Client: Which surface of the target does this nanobody cover? The target is a DnaA-like protein from Pedobacter, possibly a single domain.

Target sequence: MKPVHIMEMVAEVCGVTTADMQGASRLPDILFAKYITVMILTEDQTADSEIIALFPKHNRIGILYHCRDAFNDLILYNRLFKNWYLESIKRLGDD

Starting nanobody: QVQLVESGGGLVQAGGSLRLSCTASGRYFRIFAFAWFRQAPGKERDRVSAISSNGGTTWYHDSVKGRFTISRDNAKNTVYLQMNSLKPEDTAVYYCAAPALFSLTRPEDYLYWGQGTQVTVSS

Computed backbone of the complex, before any changes:
């Protein structure tokens, strides 16, 4: 599945739009969708440059480090975030 | 969809070895971490070993360190558990499970489970 299609699927799971994810919004649900997308693409071994290209407002490697750090924290303590990640993974496994 | 099938279980004498295999169906094997769990009669499922999606990080329960080795072959969609120096206390049904983000340890965080393969270690 192409990186943009993974982002679209995660947006659907989290109840946000890809336009919001690619914009400057800092709303929690949009941030959660970004973090999940970056981590799934990281696990799928997508090149960092391809992941950065999905987020044109941030065009820096630092966005990836932030997303990965935020994911690692939220996955341990935030039940909604964990459930959205697991649902996203389930959709990939079911597809 | 992902379906997990274990094989390689059986009866073996103490000190012996077995290699368990877990073959996964589906197109996205490489994004999943995997774990092996085991369940002895009357006990809960315990996490035995885990491997990250790229195979670069592994984890072992203290009771199996140095004796068991987890590995994966993404080309064959297969996860392995090489079990050496087996002891009677290793007797259990062994389950392969995914998805496991490497850091998630509780069974309720795993979406896919195999049906299990029996390992019996006689004294």
């Amino acid at each position: 599945m192409k990186p943009v299609h993974i982002m679209e699927m995660v947006a659907e799971v989290c109840g946000v739009t890809t336009a919001d994810m690619q914009g400057a919004s800092r709303l929690p649900d949009i941030l959660f969708a970004k973090y999940i997308t970056v981590m799934i693409l990281t696990e799928d071994q997508t090149a960092d440059s391809e992941i950065i290209a999905l987020f044109p407002k941030h065009n820096r490697i630092g966005i990836l480090y932030h997303c990965r750090d935020a994911f690692n924290d939220l996955i341990l303590y935030n039940r909604l975030f964990k459930n959205w990640y697991l649902e996203s993974i389930k959709r990939l496994g079911d597809d | 969809q992902v379906q997990l099938v274990e094989s390689g279980g059986g009866l073996v004498q103490a000190g012996g070895s077995l290699r368990l295999s877990c073959t996964a169906s589906g197109r996205y094997f490489r994004i999943f971490a995997f774990a092996w769990f085991r369940q002895a009669p009357g006990k809960e499922r315990d996490r035995v070993s885990a491997i990250s999606s790229n195979g670069g990080t592994t984890w072992y329960h203290d009771s199996v360190k140095g004796r068991f080795t987890i590995s994966r072959d993404n080309a064959k969609n297969t996860v392995y558990l090489q079990m050496n120096s087996l002891k009677p206390e290793d007797t259990a049904v062994y389950y392969c499970a995914a998805p496991a983000l490497f850091s998630l340890t509780r069974p309720e965080d795993y979406l896919y489970w195999g049906q299990g393969t029996q390992v019996t270690v006689s004294s």

Consultant: It covers a mostly helical patch, with hydrophobic Ile75, Tyr85, Ile89 and Leu92 alongside acidic Glu43 and Asp44 and basic Lys82. Numbering is sequential along each chain, without an antibody scheme. All structures and binding effects here are computed, and none has been checked by experiment. Each step mutates the binder and is compared with the reference, the best design so far.

Client: The first step changes tyrosine 28 to tryptophan and serine 53 to valine. Tyr28, in CDR1, rests against target Met1 and Leu92, while Ser53, in CDR2, grazes Glu43.

Consultant: The pair is computed to be unfavorable. No reliable pose emerges, so contacts cannot explain why.

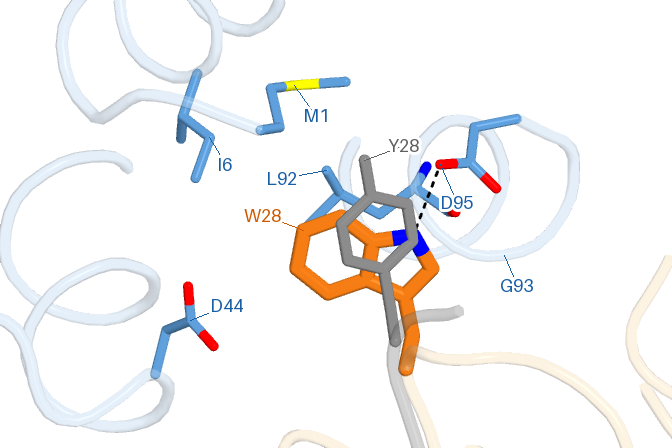
Tyrosine 28 to tryptophan near target Met1 and Leu92, with the old side chain gray, the new one orange and target residues blue. Here and below, any dashes link polar atoms that lie close in one sampled model; the description keeps to bonds found in a majority of the models.

Client: What about arginine 30 to tryptophan? This CDR1 arginine forms a salt bridge with target Asp44.

Consultant: That is expected to hurt, and the binder's placement becomes uncertain. A bulky ring may fit this acidic edge badly.

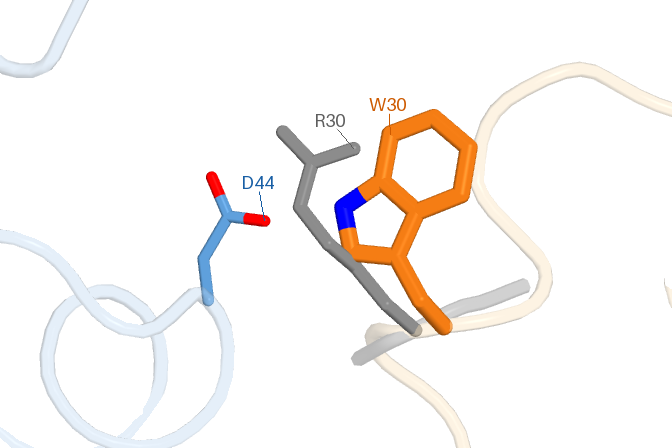
Arginine 30 to tryptophan, overlaid on the earlier pose beside target Asp44.

Client: In CDR3, take leucine 101 to phenylalanine and aspartate 109 to glycine. Leu101 touches target Phe71, Ile75 and Tyr85, and Asp109 pairs with Lys82.

Consultant: This is a poorer predicted binder, with no dependable pose. Crowding by the ring or the missing charge could be responsible.

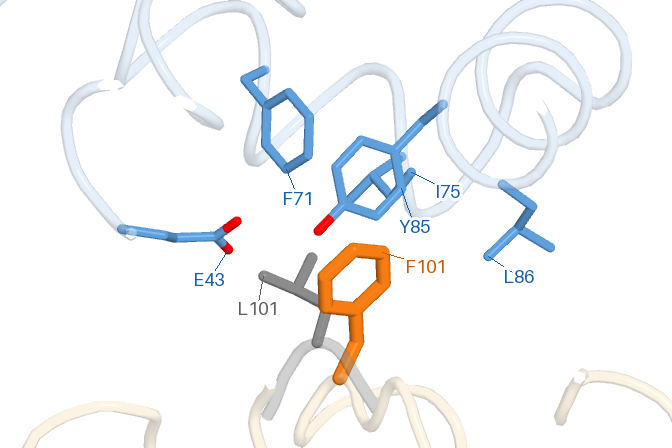
Leucine 101 to phenylalanine, overlaid on the earlier pose near target Phe71, Ile75 and Tyr85.

Client: Next come isoleucine 31 to valine, phenylalanine 32 to histidine and serine 53 to leucine. In CDR1, Ile31 meets target Glu43, Asp44 and Leu92, and Phe32 covers Ile89 and Gly93. Ser53 skims Glu43.

Consultant: Together they are expected to hurt greatly. The pose is unresolved, though a smaller residue beside a more polar one plausibly weakens hydrophobic packing.

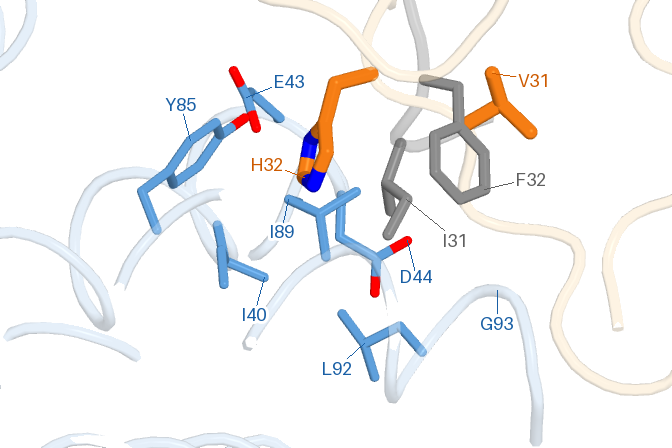
Isoleucine 31 to valine and phenylalanine 32 to histidine, overlaid on the earlier pose near target Ile89 and Leu92.

Client: How about proline 99 to alanine, leucine 104 to asparagine and arginine 106 to glutamate, all in CDR3? Pro99 has no lasting target contact, Leu104 leans on target Lys82, and Arg106 sits near that same positive charge.

Consultant: The combination is computed to be strongly favorable and becomes the reference. Asn104 brushes Lys82 and Leu86, while Ala99 and Glu106 make no persistent contact. Binder Tyr28 gains Asp44, Ile31 gains Ile89, and Tyr112 bonds to the Asp94 backbone. The Asp109 salt bridge goes, as does packing of Leu101 on Phe71 and Leu111 on Ile89. Relief of charge repulsion is a plausible reason, but no mutation can be credited separately.

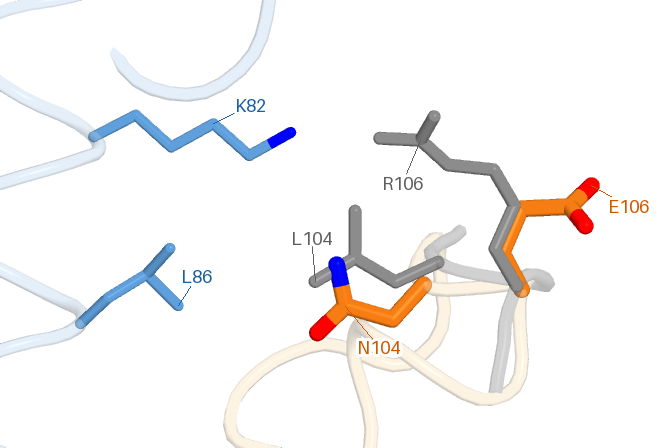
Leucine 104 to asparagine and arginine 106 to glutamate near target Lys82 and Leu86, with the old binder overlaid on the new pose.

Client: And isoleucine 31 to histidine with phenylalanine 32 to tyrosine? Ile31 now touches target Glu43, Asp44, Ile89 and Leu92, and Phe32 still covers Ile89 and Gly93.

Consultant: That gives a much poorer predicted binder without a trustworthy pose. Both add polar groups where the target probably prefers hydrocarbon.

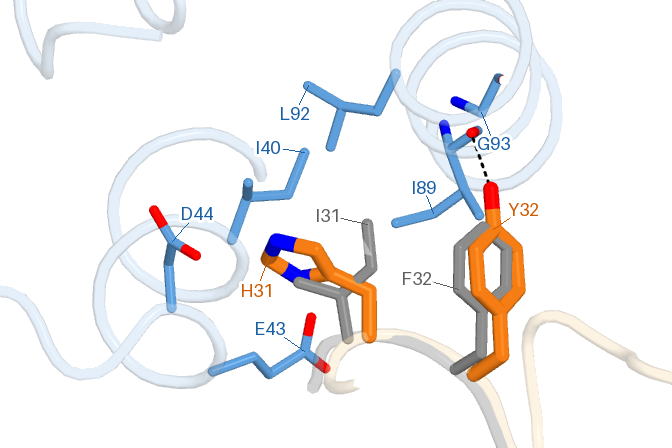
Isoleucine 31 to histidine and phenylalanine 32 to tyrosine near target Ile89, Leu92 and Gly93.

Client: What does arginine 30 to asparagine do? Besides its salt bridge, Arg30 here bonds to the backbone of target Asp44 and lies against Gln45.

Consultant: It is computed to be about neutral, so the reference stays. Asn30 only skims Glu43 and Gln45, which suggests the salt bridge is dispensable.

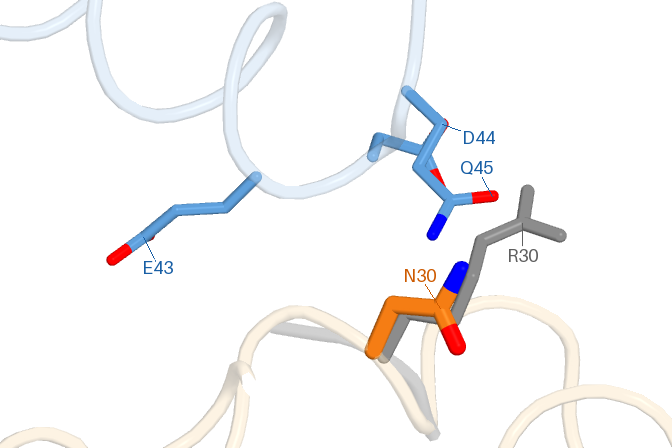
Arginine 30 to asparagine beside target Glu43, Asp44 and Gln45.

Client: Consider isoleucine 31 to valine with leucine 111 to valine. Ile31 spans target Glu43, Asp44, Ile89 and Leu92, while Leu111, in CDR3, grazes Ile89 and Lys90.

Consultant: Shortening both is computed to be very unfavorable. Val31 no longer reaches Leu92, and Val111 has no stable contact. Binder Ala100 picks up Leu86, but Gln1 loses a backbone hydrogen bond to Asp95. Reduced hydrophobic coverage may explain the drop.

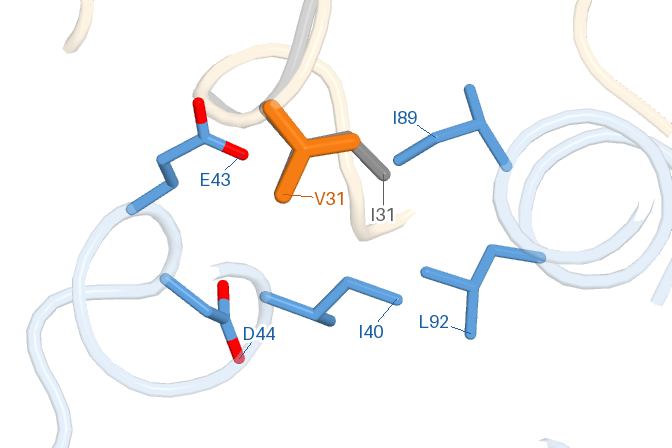
Isoleucine 31 to valine among target Glu43, Asp44, Ile89 and Leu92.

Client: What about arginine 30 to serine, replacing the residue that engages target Asp44 and Gln45?

Consultant: It is expected to help, and this becomes the reference. Ser30 hydrogen-bonds to the backbone of Glu43. A small polar residue seems to fit closely here, without the cost of immobilizing a long, flexible arginine.

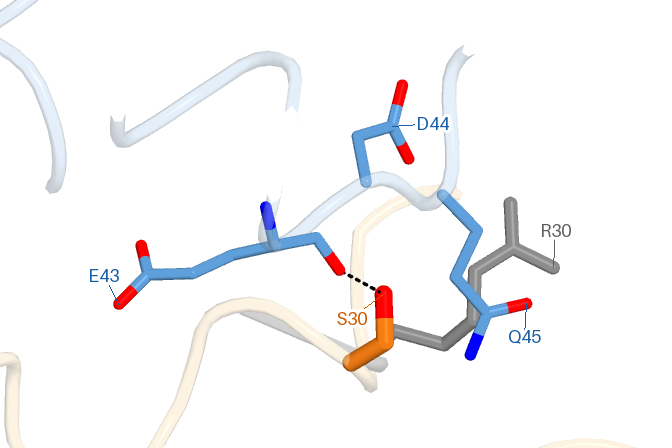
Arginine 30 to serine beside target Glu43, Asp44 and Gln45.

Client: Then arginine 27 to lysine and isoleucine 31 to methionine? Arg27, in CDR1, now has a salt bridge to target Asp44, and Ile31 retains its contacts, including Ile89 and Leu92.

Consultant: The result is a far poorer predicted binder. Lys27 loses the bridge and just brushes Met1, while Met31 trades Ile89 for Ile40. Either loss could matter, although the charge and hydrophobic character are preserved.

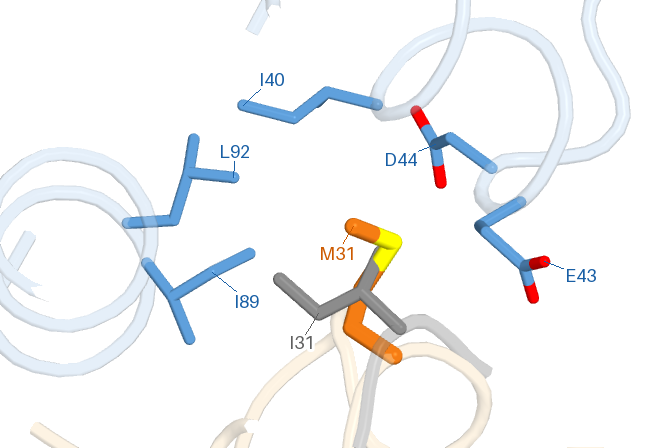
Isoleucine 31 to methionine near target Ile40, Ile89 and Leu92.

Client: How does leucine 111 to glutamine fare? Leu111 has only a glancing contact with target Ile89.

Consultant: The mutation is computed to be unfavorable. Gln111 settles against Lys90, so the contacts offer little explanation. Leucine may shelter the hydrophobic edge or support its own loop.

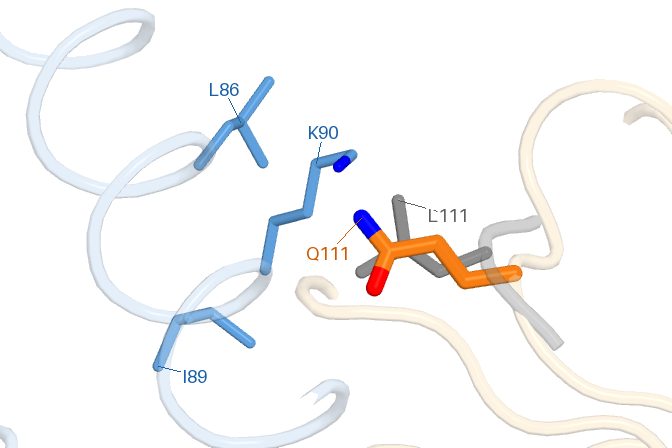
Leucine 111 to glutamine near target Leu86, Ile89 and Lys90.

Client: And phenylalanine 32 to leucine, where the ring rests on target Ile89?

Consultant: On its own, that is expected to hurt badly. Leu32 hardly reaches Ile89, and neighboring binder Ile31 loses Leu92. The ring probably both covers the helix and positions its neighbor.

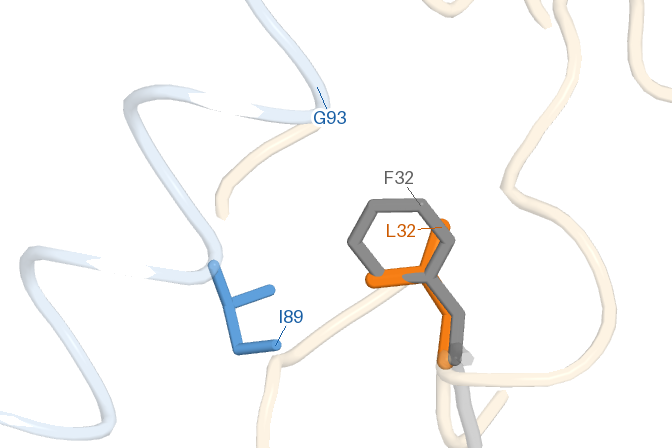
Phenylalanine 32 to leucine beside target Ile89 and Gly93.

Client: Now serine 30 to isoleucine, isoleucine 31 to leucine and tyrosine 112 to histidine. Ser30 bonds to target Glu43, and Ile31 reaches from there to Leu92. Tyr112, in CDR3, lies on Gly93 and hydrogen-bonds to Asp94 and the backbones of Lys90 and Asp94.

Consultant: This set is computed to be highly unfavorable, with no convincing pose. Several contacts are at risk together, so the cause is unclear.

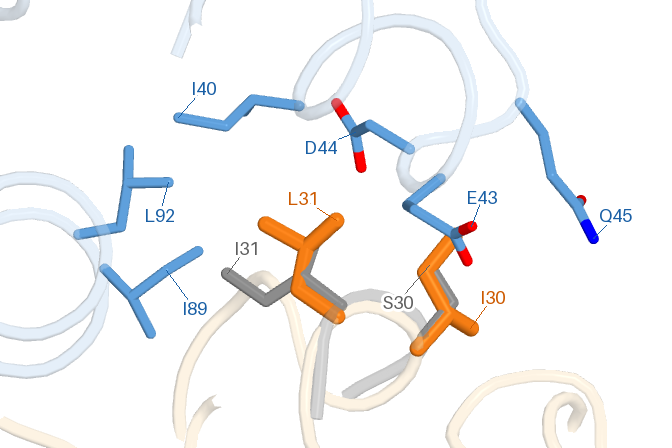
Isoleucine 31 to leucine and serine 30 to isoleucine near target Glu43, Asp44 and Leu92.

Client: What of arginine 27 to lysine, serine 30 to valine and isoleucine 31 to threonine? The originals supply the bridge to target Asp44, the bond to Glu43 and packing on Ile89 and Leu92.

Consultant: Predicted binding is much poorer, and the pose is uncertain. Making position 30 nonpolar and position 31 polar may reverse what this surface prefers.

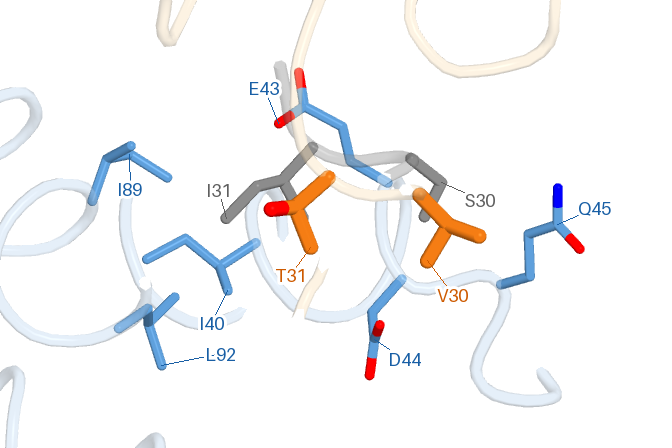
Isoleucine 31 to threonine and serine 30 to valine near target Glu43, Ile89 and Leu92.

Client: Take leucine 111 to glutamine with tyrosine 112 to phenylalanine. Leu111 skims target Ile89, and Tyr112 bonds to Lys90 and Asp94.

Consultant: They are expected to hurt severely, leaving no reliable placement. The drop exceeds that of Gln111 alone, suggesting that the tyrosine hydroxyl matters.

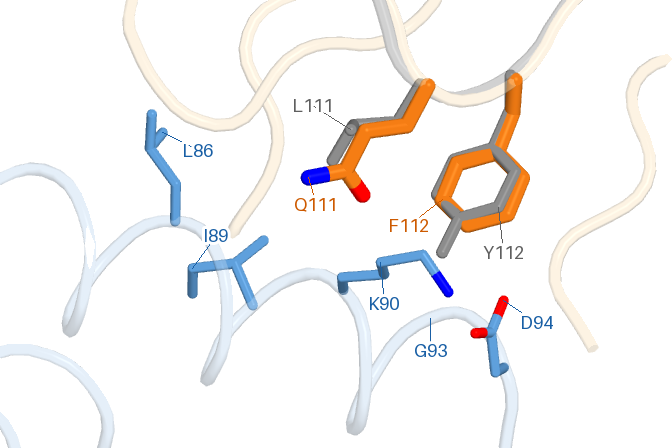
Tyrosine 112 to phenylalanine and leucine 111 to glutamine near target Lys90, Gly93 and Asp94.

Client: Next are serine 53 to threonine, leucine 101 to methionine and leucine 111 to aspartate. Ser53 and Leu111 graze target Glu43 and Ile89 respectively, and Leu101 nestles among Ile75, Lys82, Tyr85 and Leu86.

Consultant: This is a much poorer predicted binder whose pose is unresolved. A charge beside Ile89 or a looser fit at position 101 might contribute.

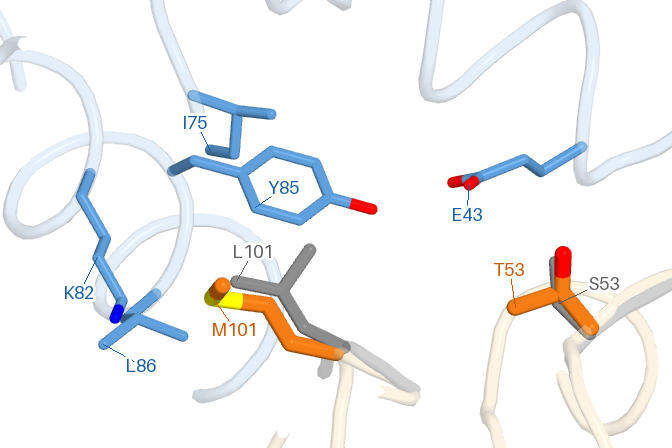
Leucine 101 to methionine and serine 53 to threonine, overlaid on the earlier pose near target Glu43, Ile75 and Tyr85.

Client: And arginine 27 to phenylalanine with leucine 101 to tryptophan? Arg27 pairs with target Asp44, and Leu101 occupies the patch around Ile75 and Tyr85.

Consultant: The pair is computed to be very unfavorable, with no dependable pose. Phenylalanine cannot form the salt bridge, and tryptophan may be too large.

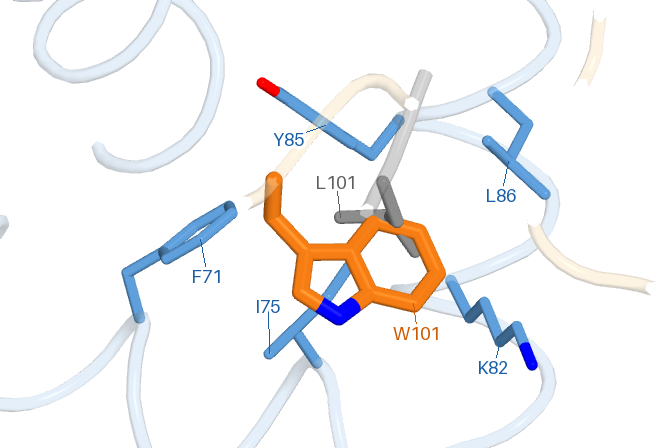
Leucine 101 to tryptophan near target Ile75, Tyr85 and Leu86.

Client: What about tyrosine 28 to tryptophan and serine 53 to valine on the current reference? Tyr28 bonds to the backbone of target Met1 and touches Asp44 and Leu92, while Ser53 brushes Glu43.

Consultant: Here they are expected to help and are kept. Trp28 contacts Met1, Ile6, Asp44 and Leu92 and hydrogen-bonds to the Leu92 backbone, while Val53 rests against Glu43. Binder Arg27 gains a bond to the Met1 backbone, and Ala100 gains Leu86. The same pair is unfavorable in the starting design, so the intervening mutations may position the binder to use the extra hydrophobic surface.

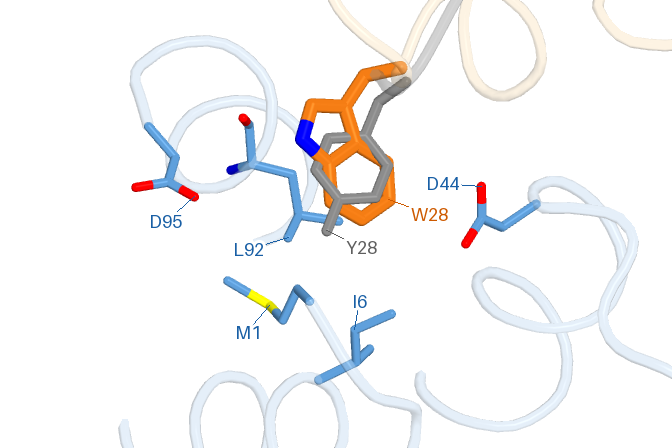
Tyrosine 28 to tryptophan near target Met1, Ile6 and Leu92.

Client: Which design is best overall?

Consultant: That last one, a far better predicted binder than the start, with a confidently modeled interface. It carries Trp28, Ser30, Val53, Ala99, Asn104 and Glu106.

Final nanobody: QVQLVESGGGLVQAGGSLRLSCTASGRWFSIFAFAWFRQAPGKERDRVSAISVNGGTTWYHDSVKGRFTISRDNAKNTVYLQMNSLKPEDTAVYYCAAAALFSNTEPEDYLYWGQGTQVTVSS

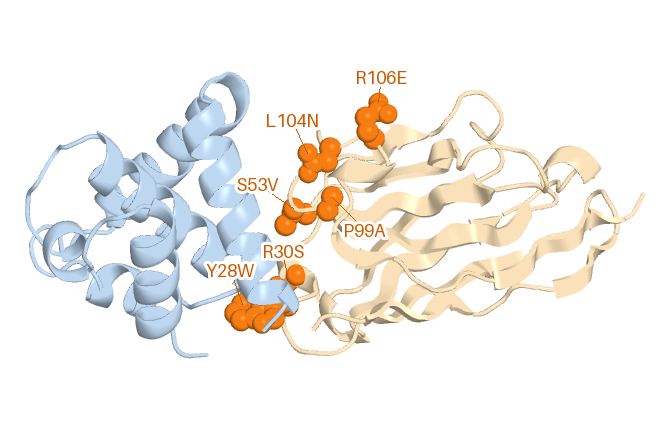
The final complex, with the target pale blue, the binder pale orange and side chains that differ from the start as orange spheres.

Client: So what does this target want from a binder?

Consultant: The predictions favor hydrophobic coverage of target Ile89 and Leu92 by binder Ile31, Phe32 and, in this background, Trp28, with Leu101 against Ile75, Tyr85 and Leu86. Around that core they favor Arg27 pairing with Asp44, a small polar residue at 30 for the Glu43 backbone, and Tyr112 bonding to Lys90 and Asp94. They argue against bulk at 30, losing the ring at 32, polarity at 111 and probably positive charge near target Lys82. Replacements at binder positions 27, 31, 101 and 112 all fare poorly, but only appear in combinations, so those preferences are less certain.